# Shaping a nanobody against L-rhamnose mutarotase

The target, a bacterial L-rhamnose mutarotase: MKQAFVMQLKPGCEAQYRQRHDEIWPDLVVLLKDYGIADYHIYLQPQTLQLFAHCSVPDNFDGAALKQEAVMQRWWHSMSPLMATLPGSHEPLSIPLQPMFCLE

The starting binder, a nanobody (VHH): QVQLVESGGGLVQAGDSLRLSCAASGRTFDLLWMGWFRQAPGKERERVASIFISLQYADYADSVKGRFTISRDNAKRTLYLQMNTLKPEDTAVYYCAAEDYSSNTYWGQGTQVTVSS

Co-folded model of the target and the binder:
């Protein structure tokens, strides 16, 4: 099952955002793969600083449980100065996108 | 750099409506989001609703979805919270808040909303 969403980077944070993902924590990679996340790509629109992301998740994907994982929360906390978060939270603002077309 | 002044609070009865306003002044063109928080006596401050301004995206706490509507008049630099079907548990001090793109957060002084049974 495909998921797609939009996040928002803060100005001046492009290089650091890229570097943090180049140096992504091994424990986070293991966690995401254990939840079945695959084909995870993030793209930057460099003028608006929108981050467009998509991935594949299994039919039994438990996103609510993933959000409660300590590694996930520590990663979000570390990334929160670089990007928009839900007010009062470290969770990134993540606007789900509606699927419009799939060519198989 | 941003000053926020709330108004519109008061005493109402359960089932009534009330509209809060937040006038923003200063450097308001650089805001990432504006929103409303509330704090009831003996409770922690909680998010009520927010608008991410460029994204034109509004987010609501579950407890107010369907009853409260957040909106912003860009020309007047004013944020509104329309509160319908008020309940006694909505009784709180309501704070206007905002964050700019440099991660500075701004708070208003608060306005009291009291909902009697």
């Amino acid at each position: 099952m495909k998921q797609a969403f939009v996040m928002q980077l803060k100005p001046g944070c492009e290089a650091q955002y890229r570097q943090r993902h180049d140096e992504i924590w091994p424990d986070l990679v293991v966690l995401l793969k254990d939840y079945g996340i695959a084909d995870y790509h993030i793209y930057l629109q460099p003028q608006t600083l929108q981050l467009f992301a998509h991935c594949s998740v299994p039919d039994n994907f438990d996103g609510a449980a993933l959000k409660q994982e300590a590694v996930m929360q520590r990663w979000w906390h570390s990334m929160s100065p670089l990007m928009a978060t839900l007010p009062g939270s470290h969770e990134p603002l993540s606007i789900p996108l509606q699927p419009m077309f799939c060519l198989e | 750099q941003v000053q926020l002044v709330e108004s519109g609070g008061g005493l109402v009865q359960a089932g009534d409506s009330l509209r809060l306003s937040c006038a923003a002044s200063g450097r308001t063109f650089d805001l990432l989001w504006m929103g409303w928080f509330r704090q009831a006596p003996g409770k922690e401050r909680e998010r009520v609703a927010s608008i991410f301004i460029s994204l034109q995206y509004a987010d609501y706490a579950d407890s107010v979805k369907g009853r409260f509507t957040i909106s912003r008049d860009n020309a007047k630099r004013t944020l509104y919270l329309q509160m319908n079907t008020l309940k006694p548990e909505d009784t709180a001090v309501y704070y206007c808040a905002a964050e700019d793109y440099s991660s500075n957060t701004y708070w208003g002084q608060g306005t009291q909303v009291t909902v009697s049974s």

The site is mostly loops, with the nonpolar target residues P11, A84, P87, L93 and I95 alongside charged K10 and, on a strand, polar Q8. The nanobody meets it with its three binding loops (CDR1, CDR2 and CDR3) and part of its framework. Numbering is sequential along each chain and follows no antibody scheme.

All structures and binding outcomes here are computed predictions, and none has been measured. Each mutant is built from and compared with the working design, the best one so far.

## 1. S54K

Binder S54, in CDR2, has no steady target contact. What does a positively charged lysine do here?

Result: The modelled interaction gets stronger, and S54K joins the working design. K54 makes no steady contact either, so the contacts do not explain the gain.

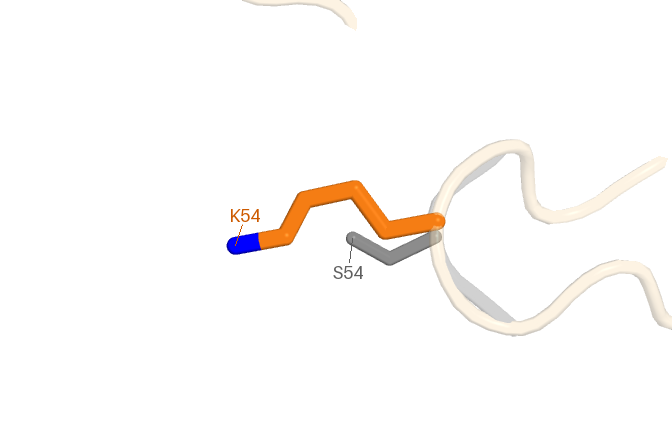
S54K, with the old side chain gray and the new one orange; target residues, blue in the close-ups, are too distant to appear here. Throughout, dashed lines are the polar contacts of just the one model drawn; a bond that most other predictions lack is treated as absent in the text.

## 2. F52I

In CDR2, binder F52 rests against target P87 and L93. How does isoleucine compare?

Result: The mutant is predicted to bind much more weakly. It has no reliable pose, suggesting that a branched aliphatic group cannot replace the flat ring.

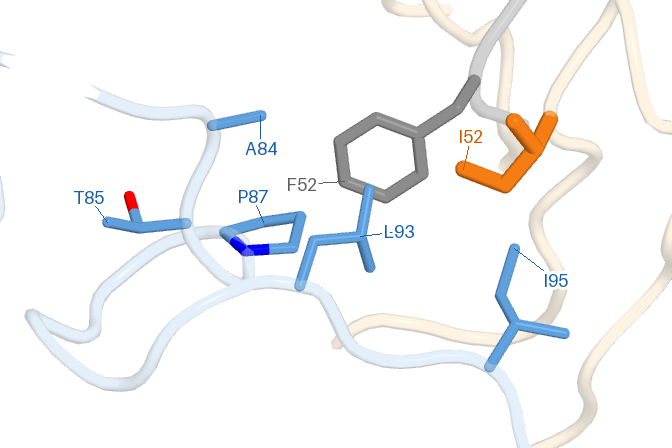
F52I beside target A84, T85, P87, L93 and I95.

## 3. Y101G

Binder Y101, in CDR3, lies against target P11. What happens when glycine removes its side chain?

Result: The modelled interaction gets far weaker, and the binder cannot be placed with confidence. Glycine probably gives up the proline contact and loosens the loop.

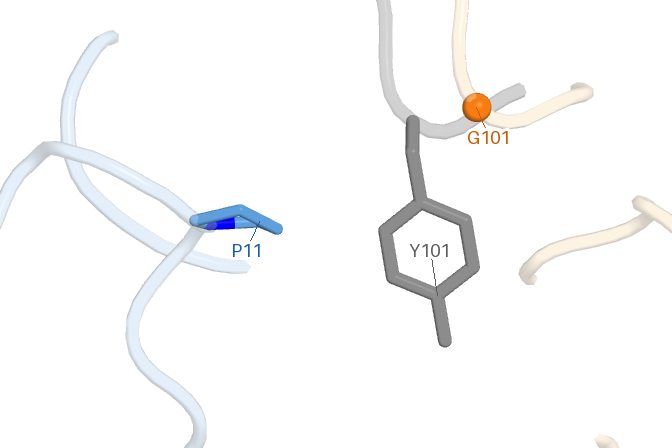
Y101G beside target P11.

## 4. L55T

In the working design, binder L55 of CDR2 touches target Q8. How does the smaller, polar threonine fare?

Result: Predicted binding is much weaker. No dependable pose emerges, perhaps because threonine lacks leucine's reach and nonpolar surface.

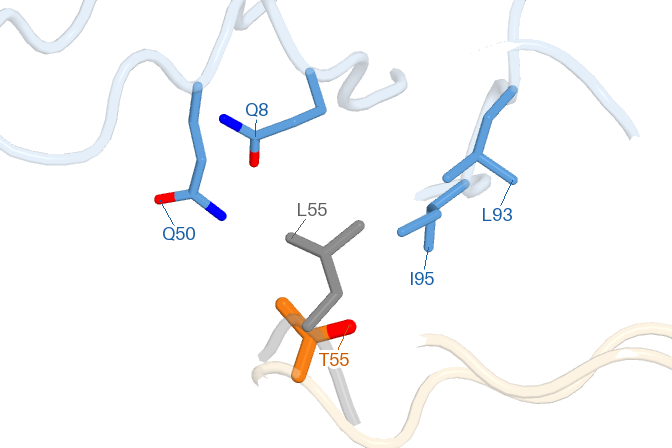
L55T laid onto the working design's pose, with target Q8, Q50, L93 and I95.

## 5. F52D

Binder F52 covers target P87 and L93. What follows when it becomes aspartate?

Result: The modelled interaction weakens sharply, leaving the binder's placement uncertain. A short, charged group is probably a poor substitute for a ring against these nonpolar residues.

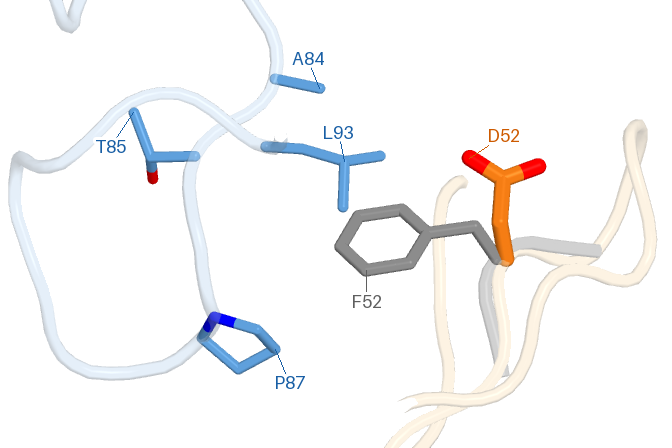
F52D laid onto the working design's pose, with target A84, T85, P87 and L93.

## 6. Y57S

Binder Y57, in CDR2, leans on target L93 and I95. What does serine, a hydroxyl without the ring, do?

Result: This mutant is predicted to bind far more weakly. It finds no convincing pose, and serine is probably too short to cover the hydrophobic patch.

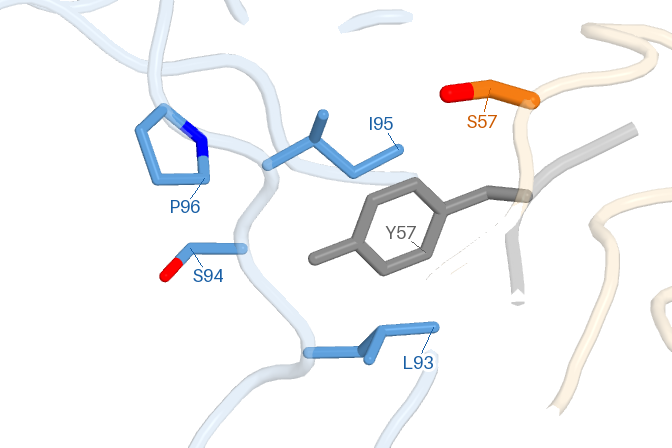
Y57S beside target L93, S94, I95 and P96.

## 7. S50R/Y57E

In CDR2, binder S50 touches target P87, while binder Y57 meets target L93 and I95. What if both become charged?

Result: The modelled interaction gets much weaker, with no trustworthy pose. Either charge could be unwelcome on this nonpolar surface, but the mutant does not separate their effects.

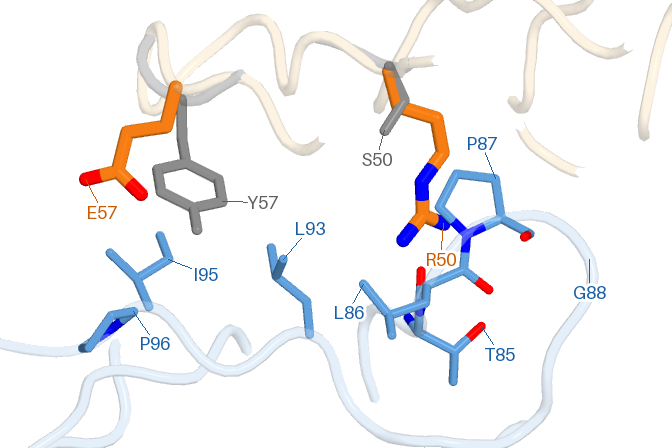
S50R/Y57E laid onto the working design's pose, with target residues including P87, L93 and I95.

## 8. F52L/E99D

Binder F52 contacts target P87 and L93, and binder E99, in CDR3, forms a salt bridge with target K10. How do leucine and a shorter acid perform?

Result: Much weaker binding is predicted, and the pose is unresolved. Losing the ring, shortening the acid's reach, or both could be responsible.

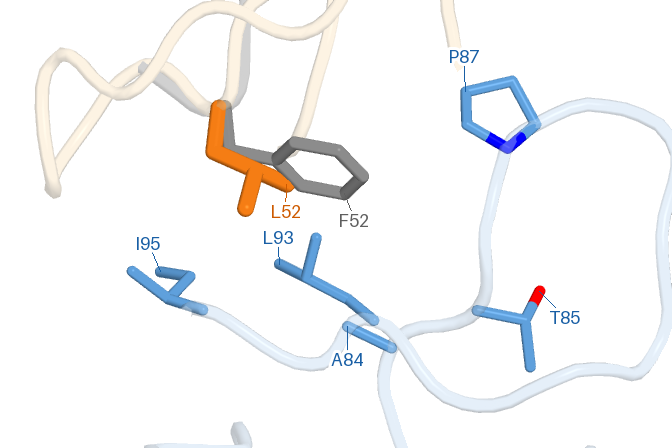
F52L laid onto the working design's pose, with target A84, T85, P87, L93 and I95.

## 9. F52V/E99D

What if valine replaces binder F52 against target P87 and L93, while aspartate again replaces binder E99 opposite target K10?

Result: The modelled interaction again becomes far weaker, without a reliable pose. Every mutant lacking the F52 ring fares badly, which points to the ring and leaves the effect of E99D unknown.

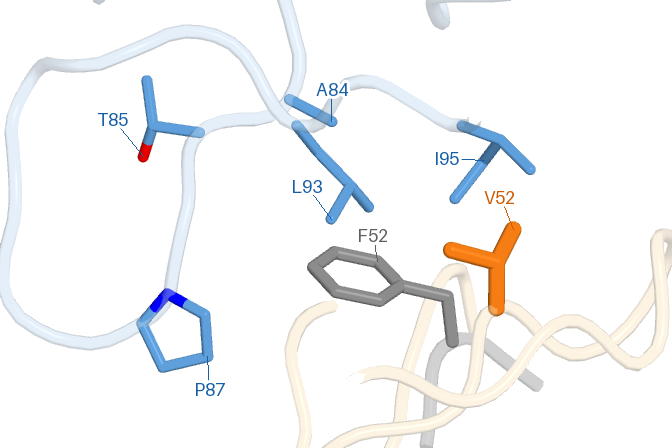
F52V beside target A84, T85, P87, L93 and I95.

## 10. L32I

Binder L32, in CDR1, sits against target A84. How does its isomer isoleucine compare?

Result: The mutant is predicted to bind much more weakly and cannot be placed securely. Branching closer to the backbone may spoil the local fit or reshape the loop.

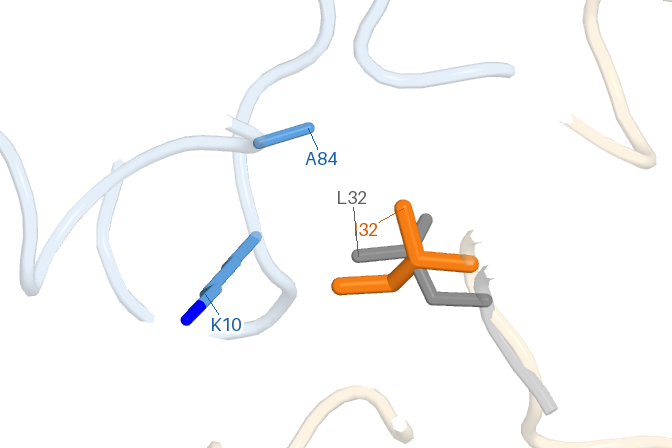
L32I beside target K10 and A84.

## 11. F29D/A58I

Neither binder F29 in CDR1 nor binder A58 in CDR2 touches the target steadily. What do an acid and a larger hydrophobic residue bring?

Result: Tighter binding is predicted, and both substitutions enter the working design. Neither new residue makes steady contact, so the gain may be indirect and cannot be assigned to either alone.

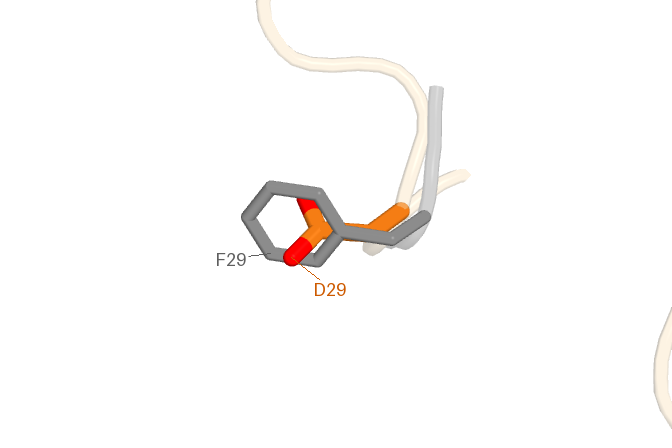
F29D, with no target residue near enough to draw.

## 12. L32I/Y57W

Binder L32 meets target A84, and binder Y57 covers target L93 and I95. What comes of pairing isoleucine with a larger ring?

Result: The modelled interaction gets much weaker, and no credible pose remains. L32I alone was very costly earlier and may account for this, so tryptophan's own effect is unclear.

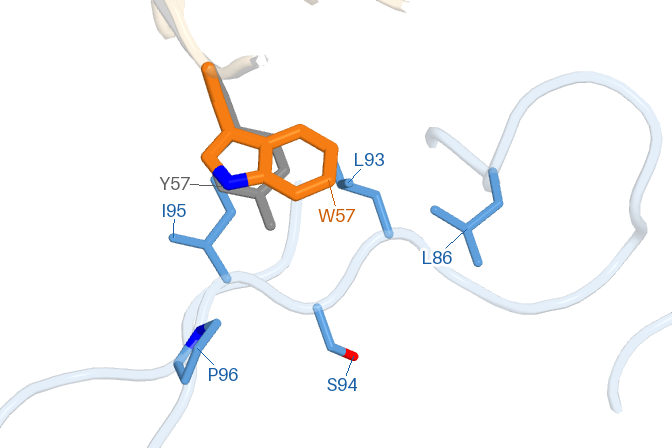
Y57W laid onto the working design's pose, with target L86, L93, S94, I95 and P96.

## 13. M34I

Binder M34, in CDR1, has no lasting target contact. What does the stiffer, branched isoleucine change?

Result: The mutant is predicted to bind more tightly and becomes the working design. I34 also lacks steady contact, while binder framework residue R47 loses its contact with target P87. This position usually faces a nanobody's core, so altered internal packing is a possible cause.

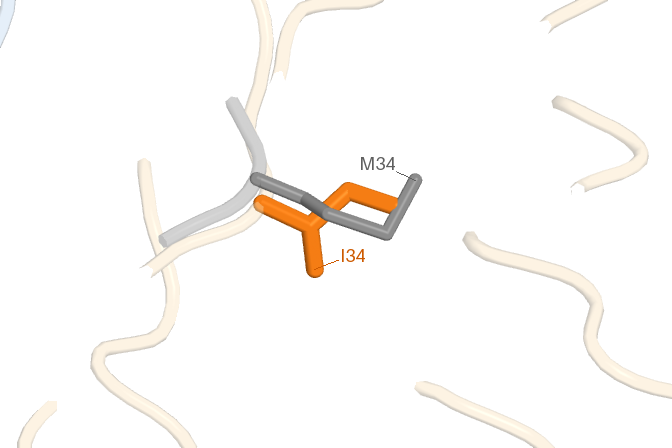
M34I, with no target residue near enough to draw.

## 14. S50R

Binder S50 now only grazes target P87. What does arginine do on its own?

Result: Predicted binding becomes far weaker. The pose is uncertain, suggesting little room for a long, charged side chain beside this target loop.

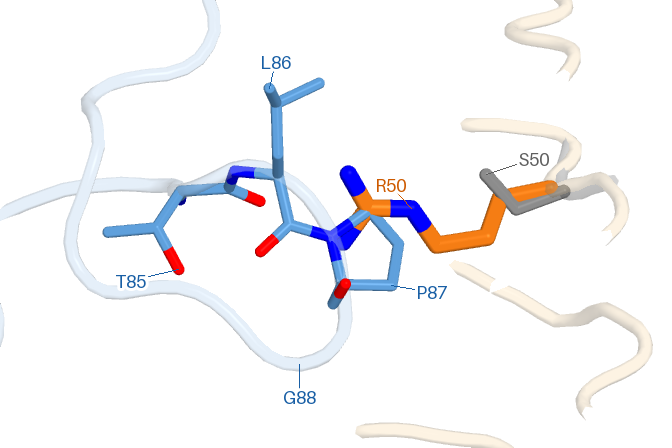
S50R laid onto the working design's pose, with target T85, L86, P87 and G88.

## 15. S50K

How does lysine, slimmer than arginine, fare where binder S50 brushes target P87?

Result: The modelled interaction gets much weaker here too, with no settled pose. As with arginine, crowding or a buried charge is a plausible cause.

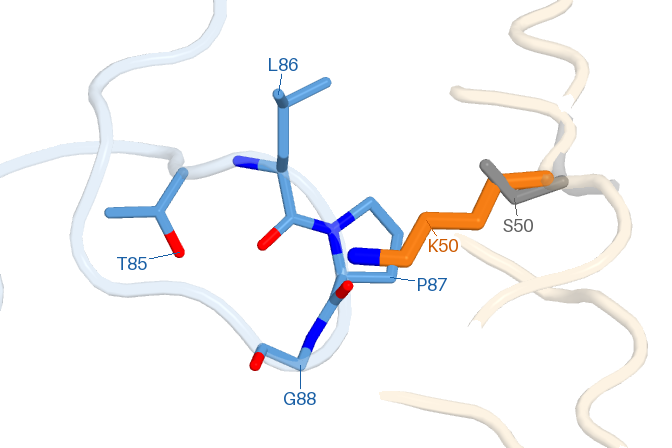
S50K laid onto the working design's pose, with target T85, L86, P87 and G88.

## 16. L55I

Binder L55 now reaches target Q8 and I95. What happens when isoleucine moves the branch point?

Result: The mutant is predicted to bind more weakly. I55 keeps target Q8 but loses target I95, and binder R47 regains target P87. Like threonine, isoleucine branches near the backbone, which may suit this spot less well than leucine's shape.

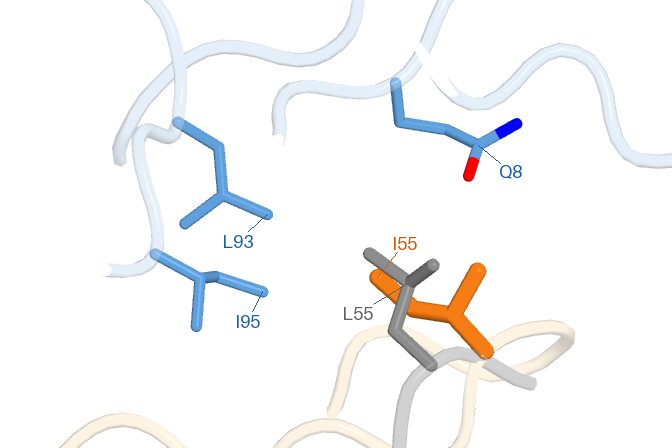
L55I beside target Q8, L93 and I95.

## 17. Y101N

Binder Y101 still rests on target P11. What does the smaller, polar asparagine do?

Result: The modelled interaction gets weaker. N101 still touches target P11, and binder R47 returns to target P87. Asparagine probably preserves some of the packing that glycine removes, but offers less surface than a ring.

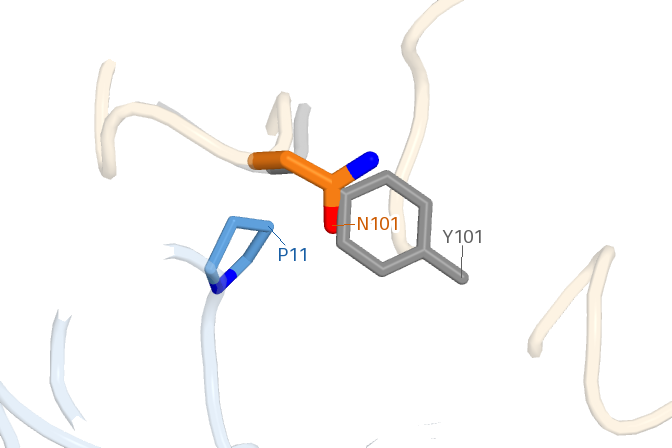
Y101N beside target P11.

## 18. W33M

Binder W33, in CDR1, presses against target P87. How does flexible methionine compare?

Result: Far weaker binding is predicted. M33 keeps the contact with target P87, which binder R47 also touches again. The likely difference is the quality of the fit, since a broad aromatic face suits proline's ring especially well.

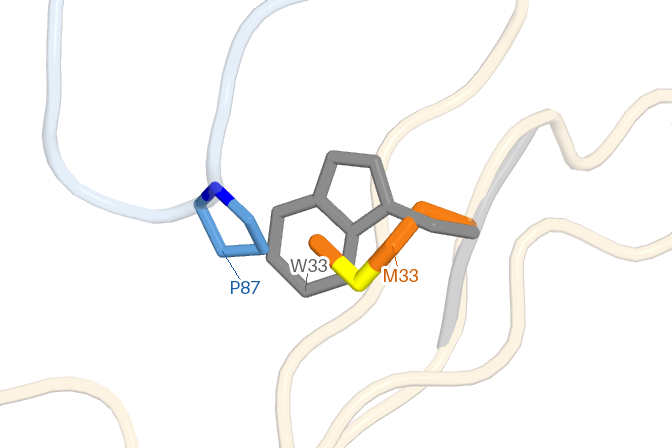
W33M beside target P87.

## The final design

The best design is mutant 13, carrying F29D/M34I/S54K/A58I. It is predicted to bind much more tightly than the starting nanobody, with moderate confidence in the modelled interface.

Its sequence: QVQLVESGGGLVQAGDSLRLSCAASGRTDDLLWIGWFRQAPGKERERVASIFIKLQYIDYADSVKGRFTISRDNAKRTLYLQMNTLKPEDTAVYYCAAEDYSSNTYWGQGTQVTVSS

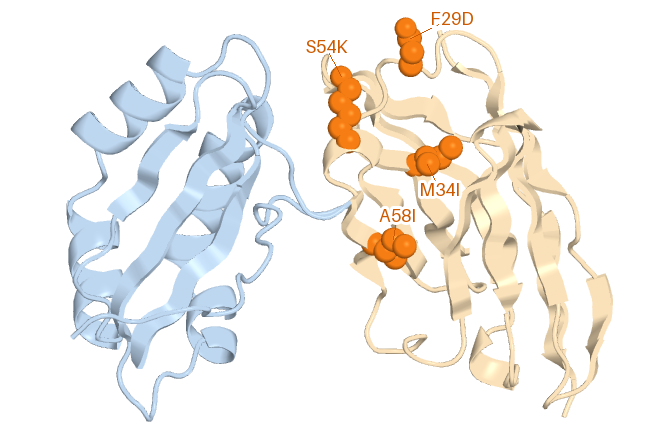
The final complex, with the target pale blue, the binder pale orange and side chains that differ from the start as orange spheres.

## What this target wants from a binder

The predictions favor aromatic rings against the target's prolines and neighboring hydrophobic residues. Binder W33 and F52 meet target P87, binder F52 also reaches target L93, binder Y57 covers target L93 and I95, and binder Y101 lies on target P11. Leucine is favored over isoleucine at binder position 32, against target A84, and at binder position 55, against target Q8 and I95.

Target K10 takes a salt bridge from binder E99 and a hydrogen bond from binder S103, while binder framework residue F37 touches target P87 and G88. No mutant tests these positions alone, so their requirements remain open.

The predicted gains all come from positions without steady target contact. The predictions therefore favor keeping the contact residues and varying those around them, while avoiding the loss of interface rings, early branching at binder positions 32 and 55, and long, positive side chains at binder position 50.